# Fitting a nanobody to ribosomal protein bS16

Our target is small ribosomal subunit protein bS16 from Enterobacterales: MVRIRLALYGTKKRPFYKMVVADSRFSRDGRFIEKLGHFNPVSKCQNSTLKLNLNRIEYWQGKGAQISKRSQKLIKLFNKKEDTV

Our starting binder is a 113-residue nanobody: EVQLVESGGGVVQPGGSLRLSCVASRIKFERTSMAWYRQTPGNQRDWLATIFRSGSRTYADSVKGRFTVSRDNAKNTVYLQMNSLRPEDTALYYCRDLLYLYWGQGTLVTVSS

This is the structural model for those sequences.
């Protein structure tokens, strides 16, 4: 069973997350299948706080991958920003 | 906002067929992949089938060969054709868009003699 989730990288003071698809039985810091994007909540960088590969996210969802609550929030947020007219 | 409305549920005998519909509004339907799920009481929603915006289709093993997903972009509608229905197919059936992750309200399918 595969799941789309966030994996913590960086430190407690400067957390950085990758959105990944992984087998739900693997440890959080263990193997994952594919990186789907990243989320930097402490945005000292001017570039991007949230970047997602929507095509790959759609692919894994279309194969029945589960999505964690936090990942769903980020996907919804990213898609609403992209769809603003 | 996006609205998904399922229909076509009902009571059918084992071995029978039903065709479910899901009409989407306020969405760029041709840009959105759509999926069907079902849920029995006390359980999480189970993924059944996906039709991608490209027209490609994927199915869960439990329904492959019996269920067919299709879409009509002109009508903003996705369909689930269910054949050879069994009592264990009794559930509340939902559609979902895979871009904004909205759910419909569900349509009930009951397979019983």

The site is largely helical. The binder's CDR1 and CDR2 loops face the target stretch around E58 and G62, while CDR3 reaches from target Q61 across to I75 and N79. Numbering runs sequentially along each chain and follows no antibody scheme. Nothing here is measured experimentally; both the structures and the binding effects are computational predictions.

## The contacts of the three loops

Give me a call on R53H with L98I: keep, cut, or indifferent? Cut; predicted binding worsens sharply.

Binder R53 forms a salt bridge with target E58 and a hydrogen bond with target N55. Binder L98 rests against target Q61 and bonds to it through the backbone. The mutant cannot be placed reliably, so we cannot apportion blame. The starting design remains the current lead.

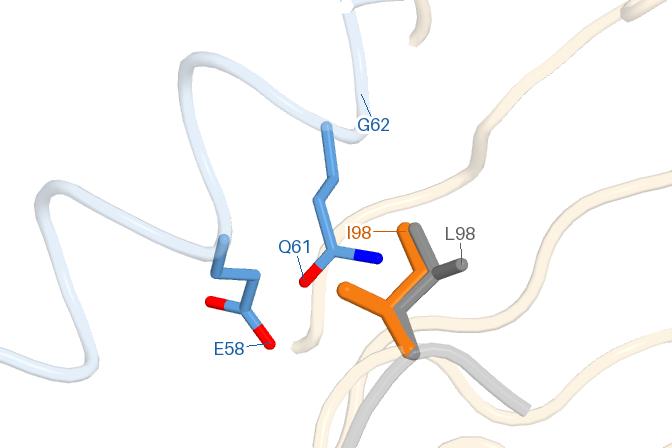
Binder edit L98I near target E58, Q61 and G62, with the old side chain gray, the new one orange and target residues blue. In every panel, a dashed line is a polar contact in that particular model; the description keeps to bonds found in a majority of the models.

Compared with the current lead, does L99F with L101N improve binding? No, predicted binding declines steeply.

Binder L99 contacts target N79, and L101 nestles among target I67, Q72, I75 and K76. Polar asparagine may suit that partly greasy patch poorly, but the mutant yields no trustworthy structure to check.

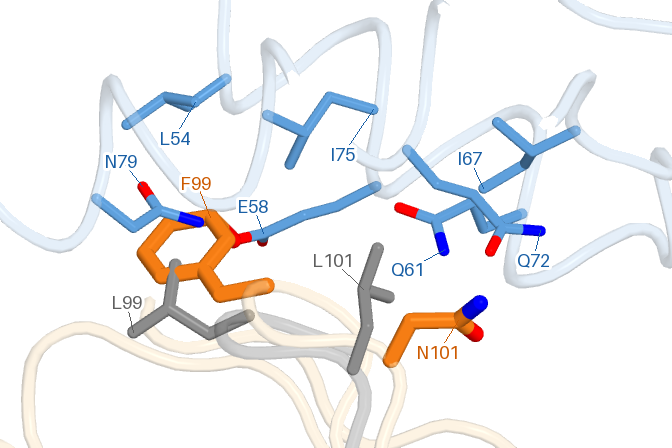
Binder edits L101N and L99F beside target L54, I67, I75 and N79.

Does F52N with Y100R weaken or strengthen the association? It weakens it greatly, by prediction.

Two aromatic rings go: F52, which lies over target E58 and G62, and Y100, which touches target N79 and hydrogen-bonds to target D83. Lost packing is a plausible cause, though the new contacts are unknown.

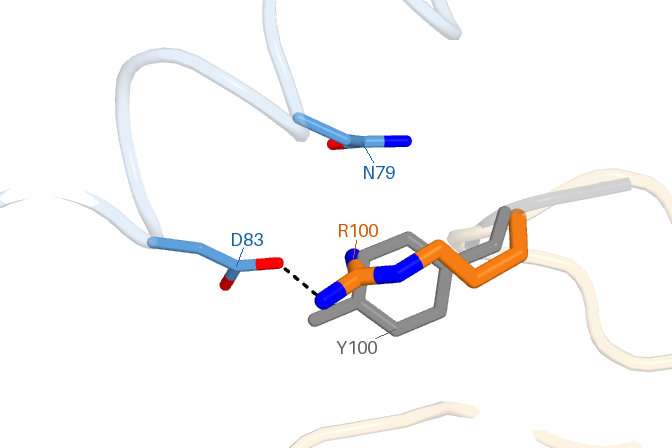
Binder edit Y100R with target N79 and D83.

Keep, cut, or indifferent for S33D with R96H? Cut; modelled binding is far worse.

Binder S33 hydrogen-bonds to target E58, and binder R96 to target Q72. No dependable arrangement emerges for the mutant. We might suspect repulsion between aspartate and E58, or histidine's shorter reach.

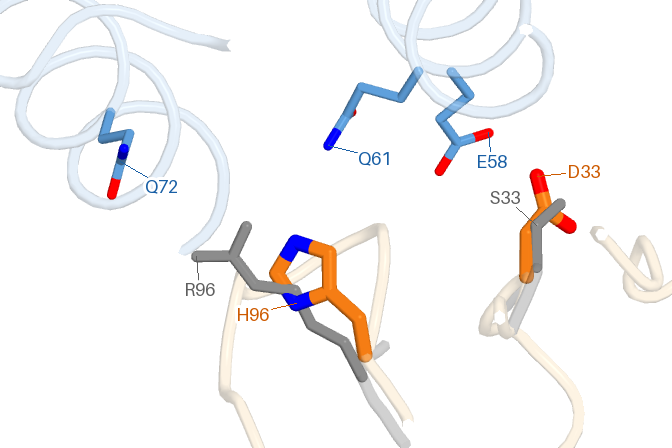
Binder edits S33D and R96H with target E58, Q61 and Q72.

Does T32V with S33A bind better than the current lead? Yes, predicted binding improves.

Binder T32 has no steady contact, whereas V32 grazes target E58. Binder A33 lacks serine's hydroxyl but still sits against that glutamate, with a backbone hydrogen bond. Elsewhere, binder L99 gains contact with target L54, and binder F52 leaves E58. Less polar side chains may settle better here, though neither edit is isolated. Both carry forward.

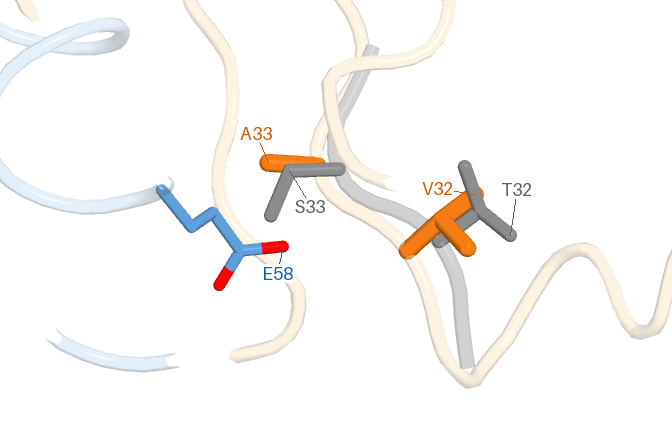
Binder edits S33A and T32V beside target E58.

Does A33S with T58S weaken or strengthen the association? Neither, in the prediction.

The restored S33 hydrogen-bonds to target E58. Binder T58 bonds to the backbone of target G62, while S58 only brushes target G62 and K63. Apparently neither that bond nor the alanine is essential. The current lead stays.

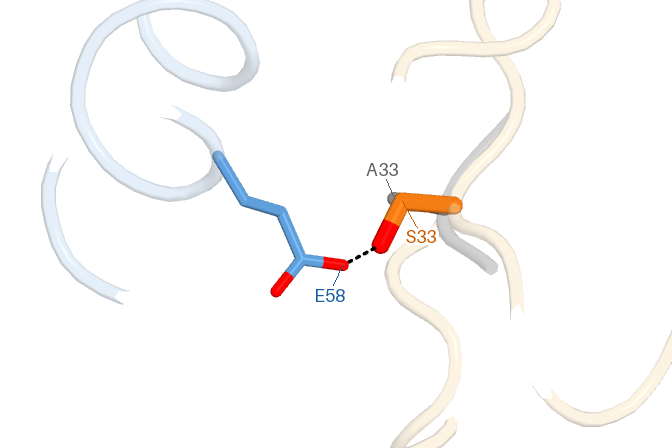
Binder edit A33S next to target E58.

## CDR3 and the target's helices

What is your call on L99V with Y100E? Cut; predicted binding worsens.

Binder V99 keeps the backbone bond to target N79 but touches target E58 instead of L54. Binder Y100 leans on N79, whereas E100 brings a negative charge close to target D83. Repulsion and lost hydrophobic contact could both contribute.

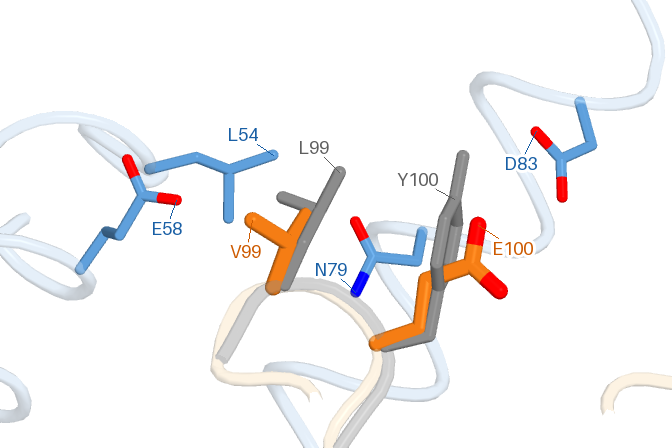
Binder edits L99V and Y100E among target L54, E58, N79 and D83.

Is L98H with L101M an improvement on the current lead? No, computed binding falls a long way.

These leucines cover target Q61 and the patch around target I75, and their replacements cannot be located with confidence. Methionine is still hydrophobic, so perhaps shape matters at 101, or perhaps histidine at 98 does the damage.

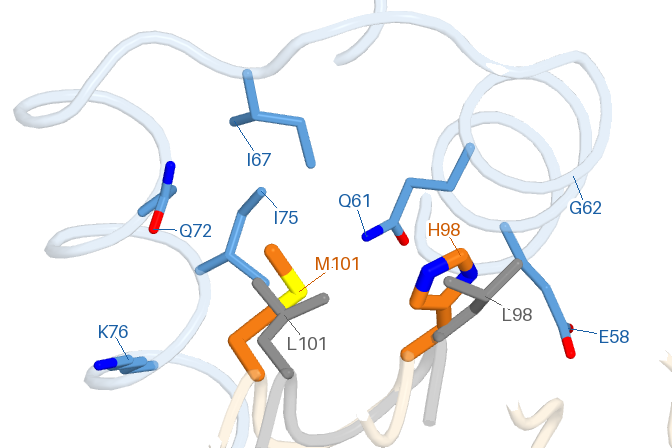
Binder edits L101M and L98H with target Q61, I67, Q72 and I75.

Will R96P with Y100I weaken or strengthen the association? It is predicted to weaken it severely.

Proline cannot reproduce the bond from binder R96 to target Q72, and it constrains the backbone. Isoleucine replaces the ring lying against target N79. With the mutant's placement uncertain, either could be responsible.

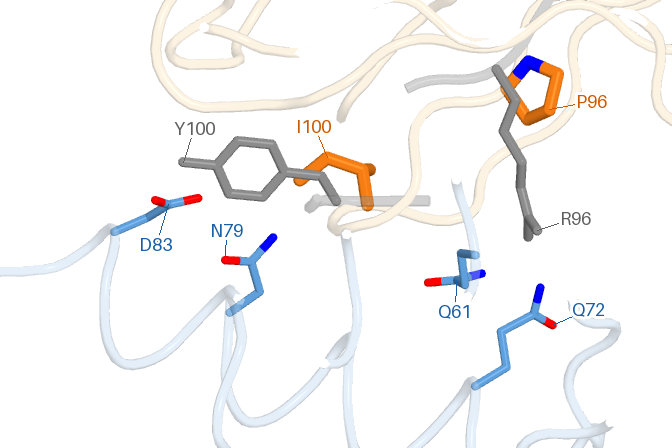
Binder edits Y100I and R96P with target Q61, Q72, N79 and D83.

Keep, cut, or indifferent for V32I with L99I? Keep; predicted binding improves.

Binder I32 only skims target E58, as valine does. Binder I99 retains the contact with target L54 and the backbone bond to target N79, and now also presses against E58. That fuller fit may explain the gain, although the edits arrive together. Both join the current lead.

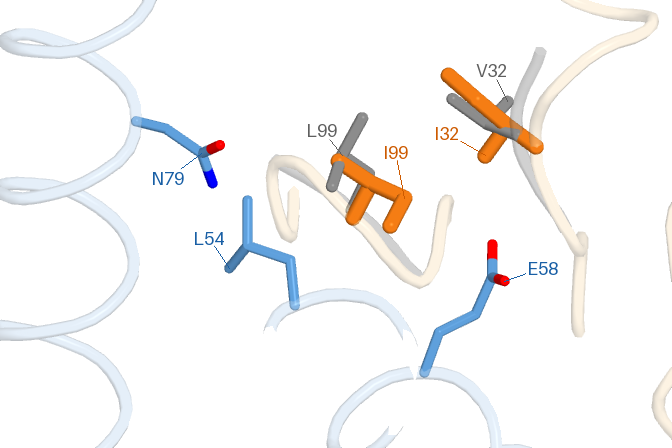
Binder edits L99I and V32I with target L54, E58 and N79.

Does L98A with L101G improve on the current lead? No, predicted binding drops sharply.

The edits strip away the side chains that meet target Q61 and target I67, Q72 and I75. No reliable complex results, and lost packing surface is a reasonable guess at why.

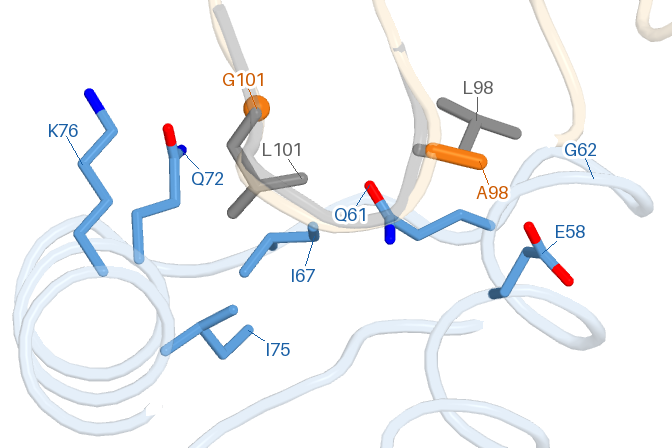
Binder edits L101G and L98A, overlaid on the earlier design's pose, near target Q61, I67, Q72 and I75.

Does T50L with I99R weaken or strengthen the association? It weakens it greatly in the model.

Binder T50 hydrogen-bonds to the backbone of target G62, which leucine's side chain cannot do. Arginine replaces the I99 that touches target L54 and E58. The mutant has no convincing placement, and this pair alone cannot tell us which edit is costly.

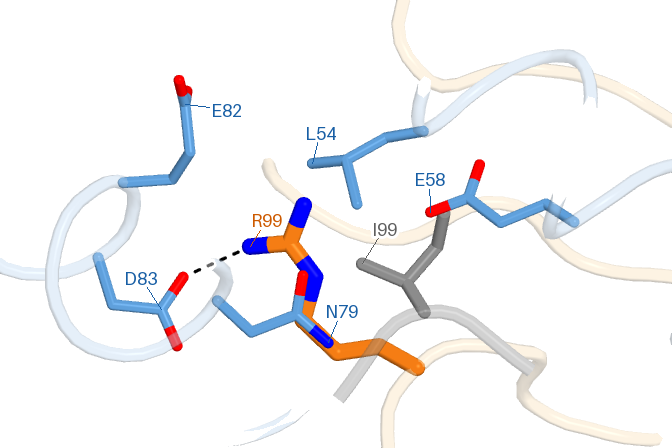
Binder edit I99R near target L54, E58 and N79.

Give me a call on I99R with Y100L. Keep; predicted binding improves.

Binder R99 preserves the contact with target L54 and the backbone bond to target N79, while adding a hydrogen bond to target N55 and a salt bridge with target E58. Its greasy stem and charged tip seem well matched to this mixed surface. Binder L100 rests on N79, as tyrosine does. Both edits carry forward, and suspicion for the previous mutant shifts toward T50L.

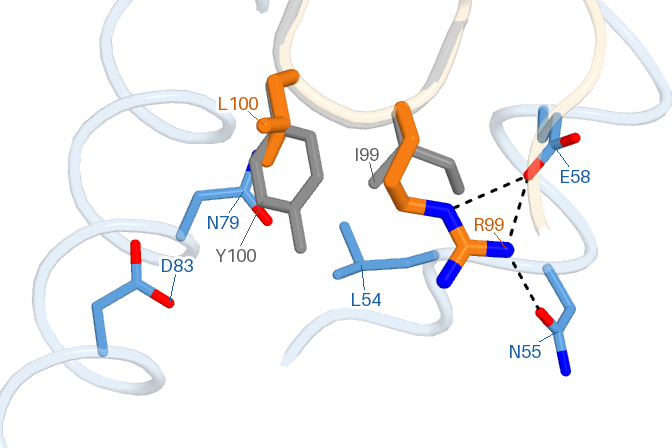
Binder edits I99R and Y100L with target L54, N55, E58 and N79.

## Around target Q61, G62 and I75

Does A33S with L101H bind better than the current lead? No, predicted binding is far poorer.

Binder S33 keeps alanine's contacts with target E58 and adds a hydrogen bond. Binder H101 bonds to target Q61 and still touches target I75, but gives up target I67 and Q72. Binder L98 also loses its backbone bond to Q61. Since serine is tolerated in an earlier mutant, histidine is the likelier cause.

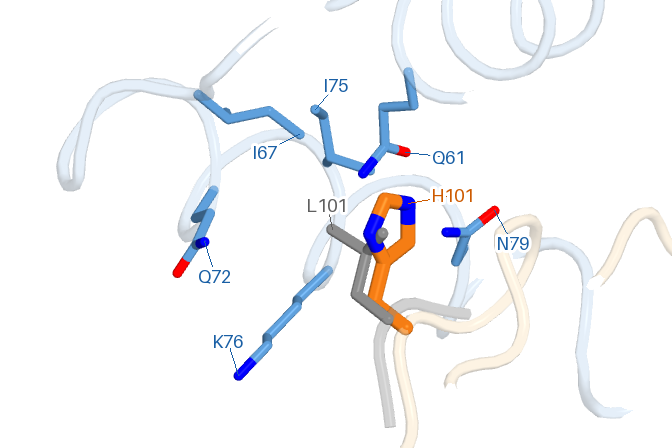
Binder edit L101H among target Q61, I67, Q72 and I75.

Does I32V with T58S weaken or strengthen the association? Neither; predicted binding is about level.

Binder position 32 trades a glancing contact with target E58 for packing against target V85. Binder S58 hydrogen-bonds to target K63 in place of the G62 backbone. Both positions seem to accept close substitutes, and the current lead stands.

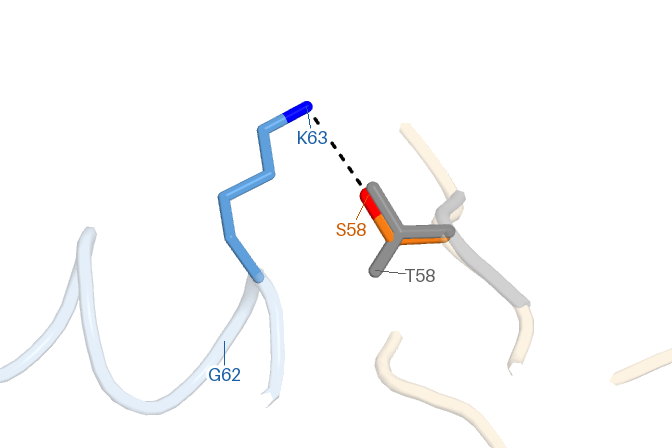
Binder edit T58S beside target G62 and K63.

Keep, cut, or indifferent for R96K with L98I? Cut; computed binding worsens greatly.

Binder R96 bonds to target Q72 despite the like charge of nearby target K76, whereas K96 bonds to target Q61. Binder I98 keeps leucine's Q61 contacts and adds target E58. Binder A33 loses its backbone bond to E58, but other contacts appear, so the contacts do not readily explain so large a loss.

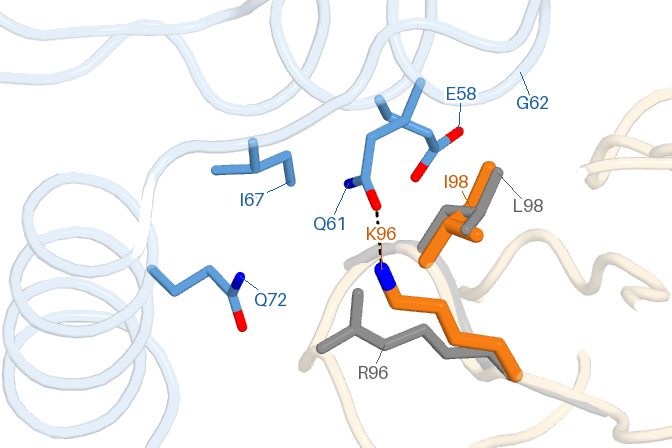
Binder edits L98I and R96K with target E58, Q61 and Q72.

Is binding improved by L100Y with L101G? No, it is predicted to decline.

Either side chain at 100 lies against target N79. Glycine at 101, however, gives up leucine's packing with target I67, Q72 and I75, and scarcely reaches target Q72 and K76. The missing side chain probably accounts for the decline.

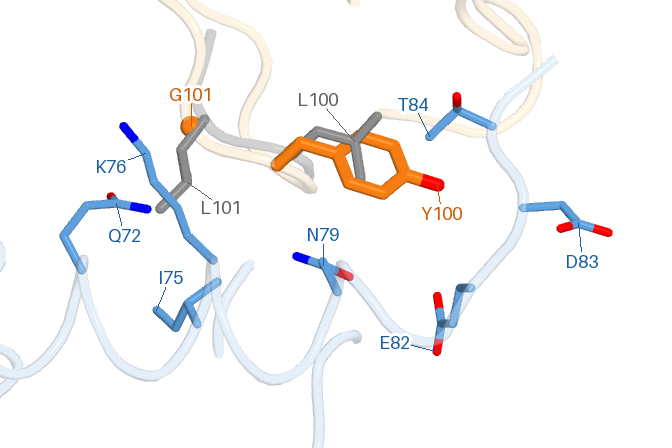
Binder edits L101G and L100Y near target Q72, I75, K76 and N79.

Will F52H with L101K weaken or strengthen the association? The prediction is a large weakening.

In the current lead, F52 covers target Y59 and G62, and L101 covers the patch around target I75. Both replacements are more polar and may be costly to bury, but the mutant's position is too uncertain to confirm that.

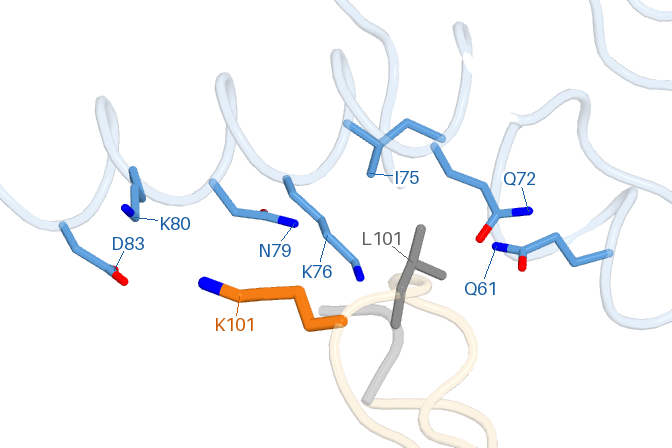
Binder edit L101K, overlaid on the earlier design's pose, near target Q72, I75 and K76.

What is your call on T50N with L98N? Cut; predicted binding is far worse.

Binder N50 still touches target G62 but loses threonine's bond to its backbone. Binder N98 keeps both kinds of contact with target Q61, while binder R96 loses its bond to target Q72. The missing bonds may matter, as may the added polarity at 98.

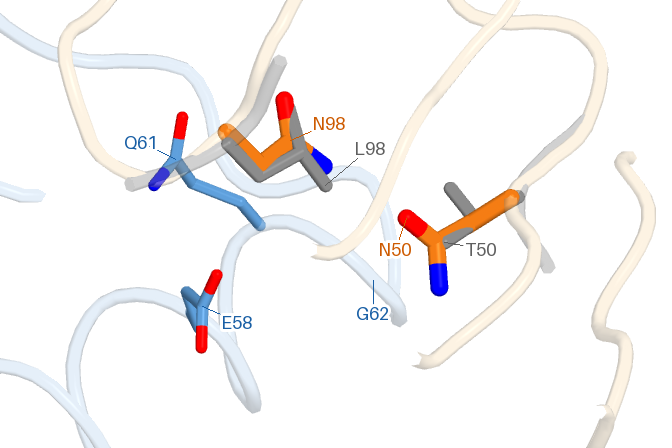
Binder edits L98N and T50N with target E58, Q61 and G62.

## The whole interface

The best design overall is the mutant that introduces I99R with Y100L. Relative to the start it carries T32I, S33A, L99R and Y100L. Its predicted binding is far better, and its interface is modelled with confidence.

Its sequence is: EVQLVESGGGVVQPGGSLRLSCVASRIKFERIAMAWYRQTPGNQRDWLATIFRSGSRTYADSVKGRFTVSRDNAKNTVYLQMNSLRPEDTALYYCRDLRLLYWGQGTLVTVSS

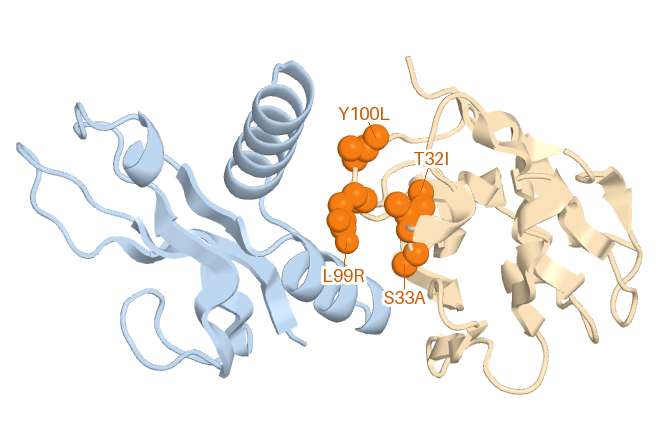
The final complex, with the target pale blue, the binder pale orange and side chains that differ from the start as orange spheres.

So what does this target want? Around target L54, N55 and E58, the predictions favor arginine at binder position 99, supplying both packing and a complementary charge. Nearby they favor a small residue at binder 33, alanine or serine, and a branched hydrophobic one at 32. Leucine or tyrosine at binder 100 covers target N79.

They also favor preserving the inherited contacts: L101 against target I67, Q72 and I75; L98 against target Q61; and R96 bonded to target Q72. Around target G62, they favor the small, hydrogen-bonding T50 and the aromatic F52, with the unedited framework residue W47 against target K63 and G64. Binder position 58 accepts threonine or serine.

And what should we avoid? The predictions disfavor mutants that put acidic side chains near target E58 or D83, or that shrink the binder's leucines at 98 and 101 or make them polar. Even the conservative pair R96K and L98I fares badly. Because every mutant changes two residues, these preferences for individual positions remain inferences.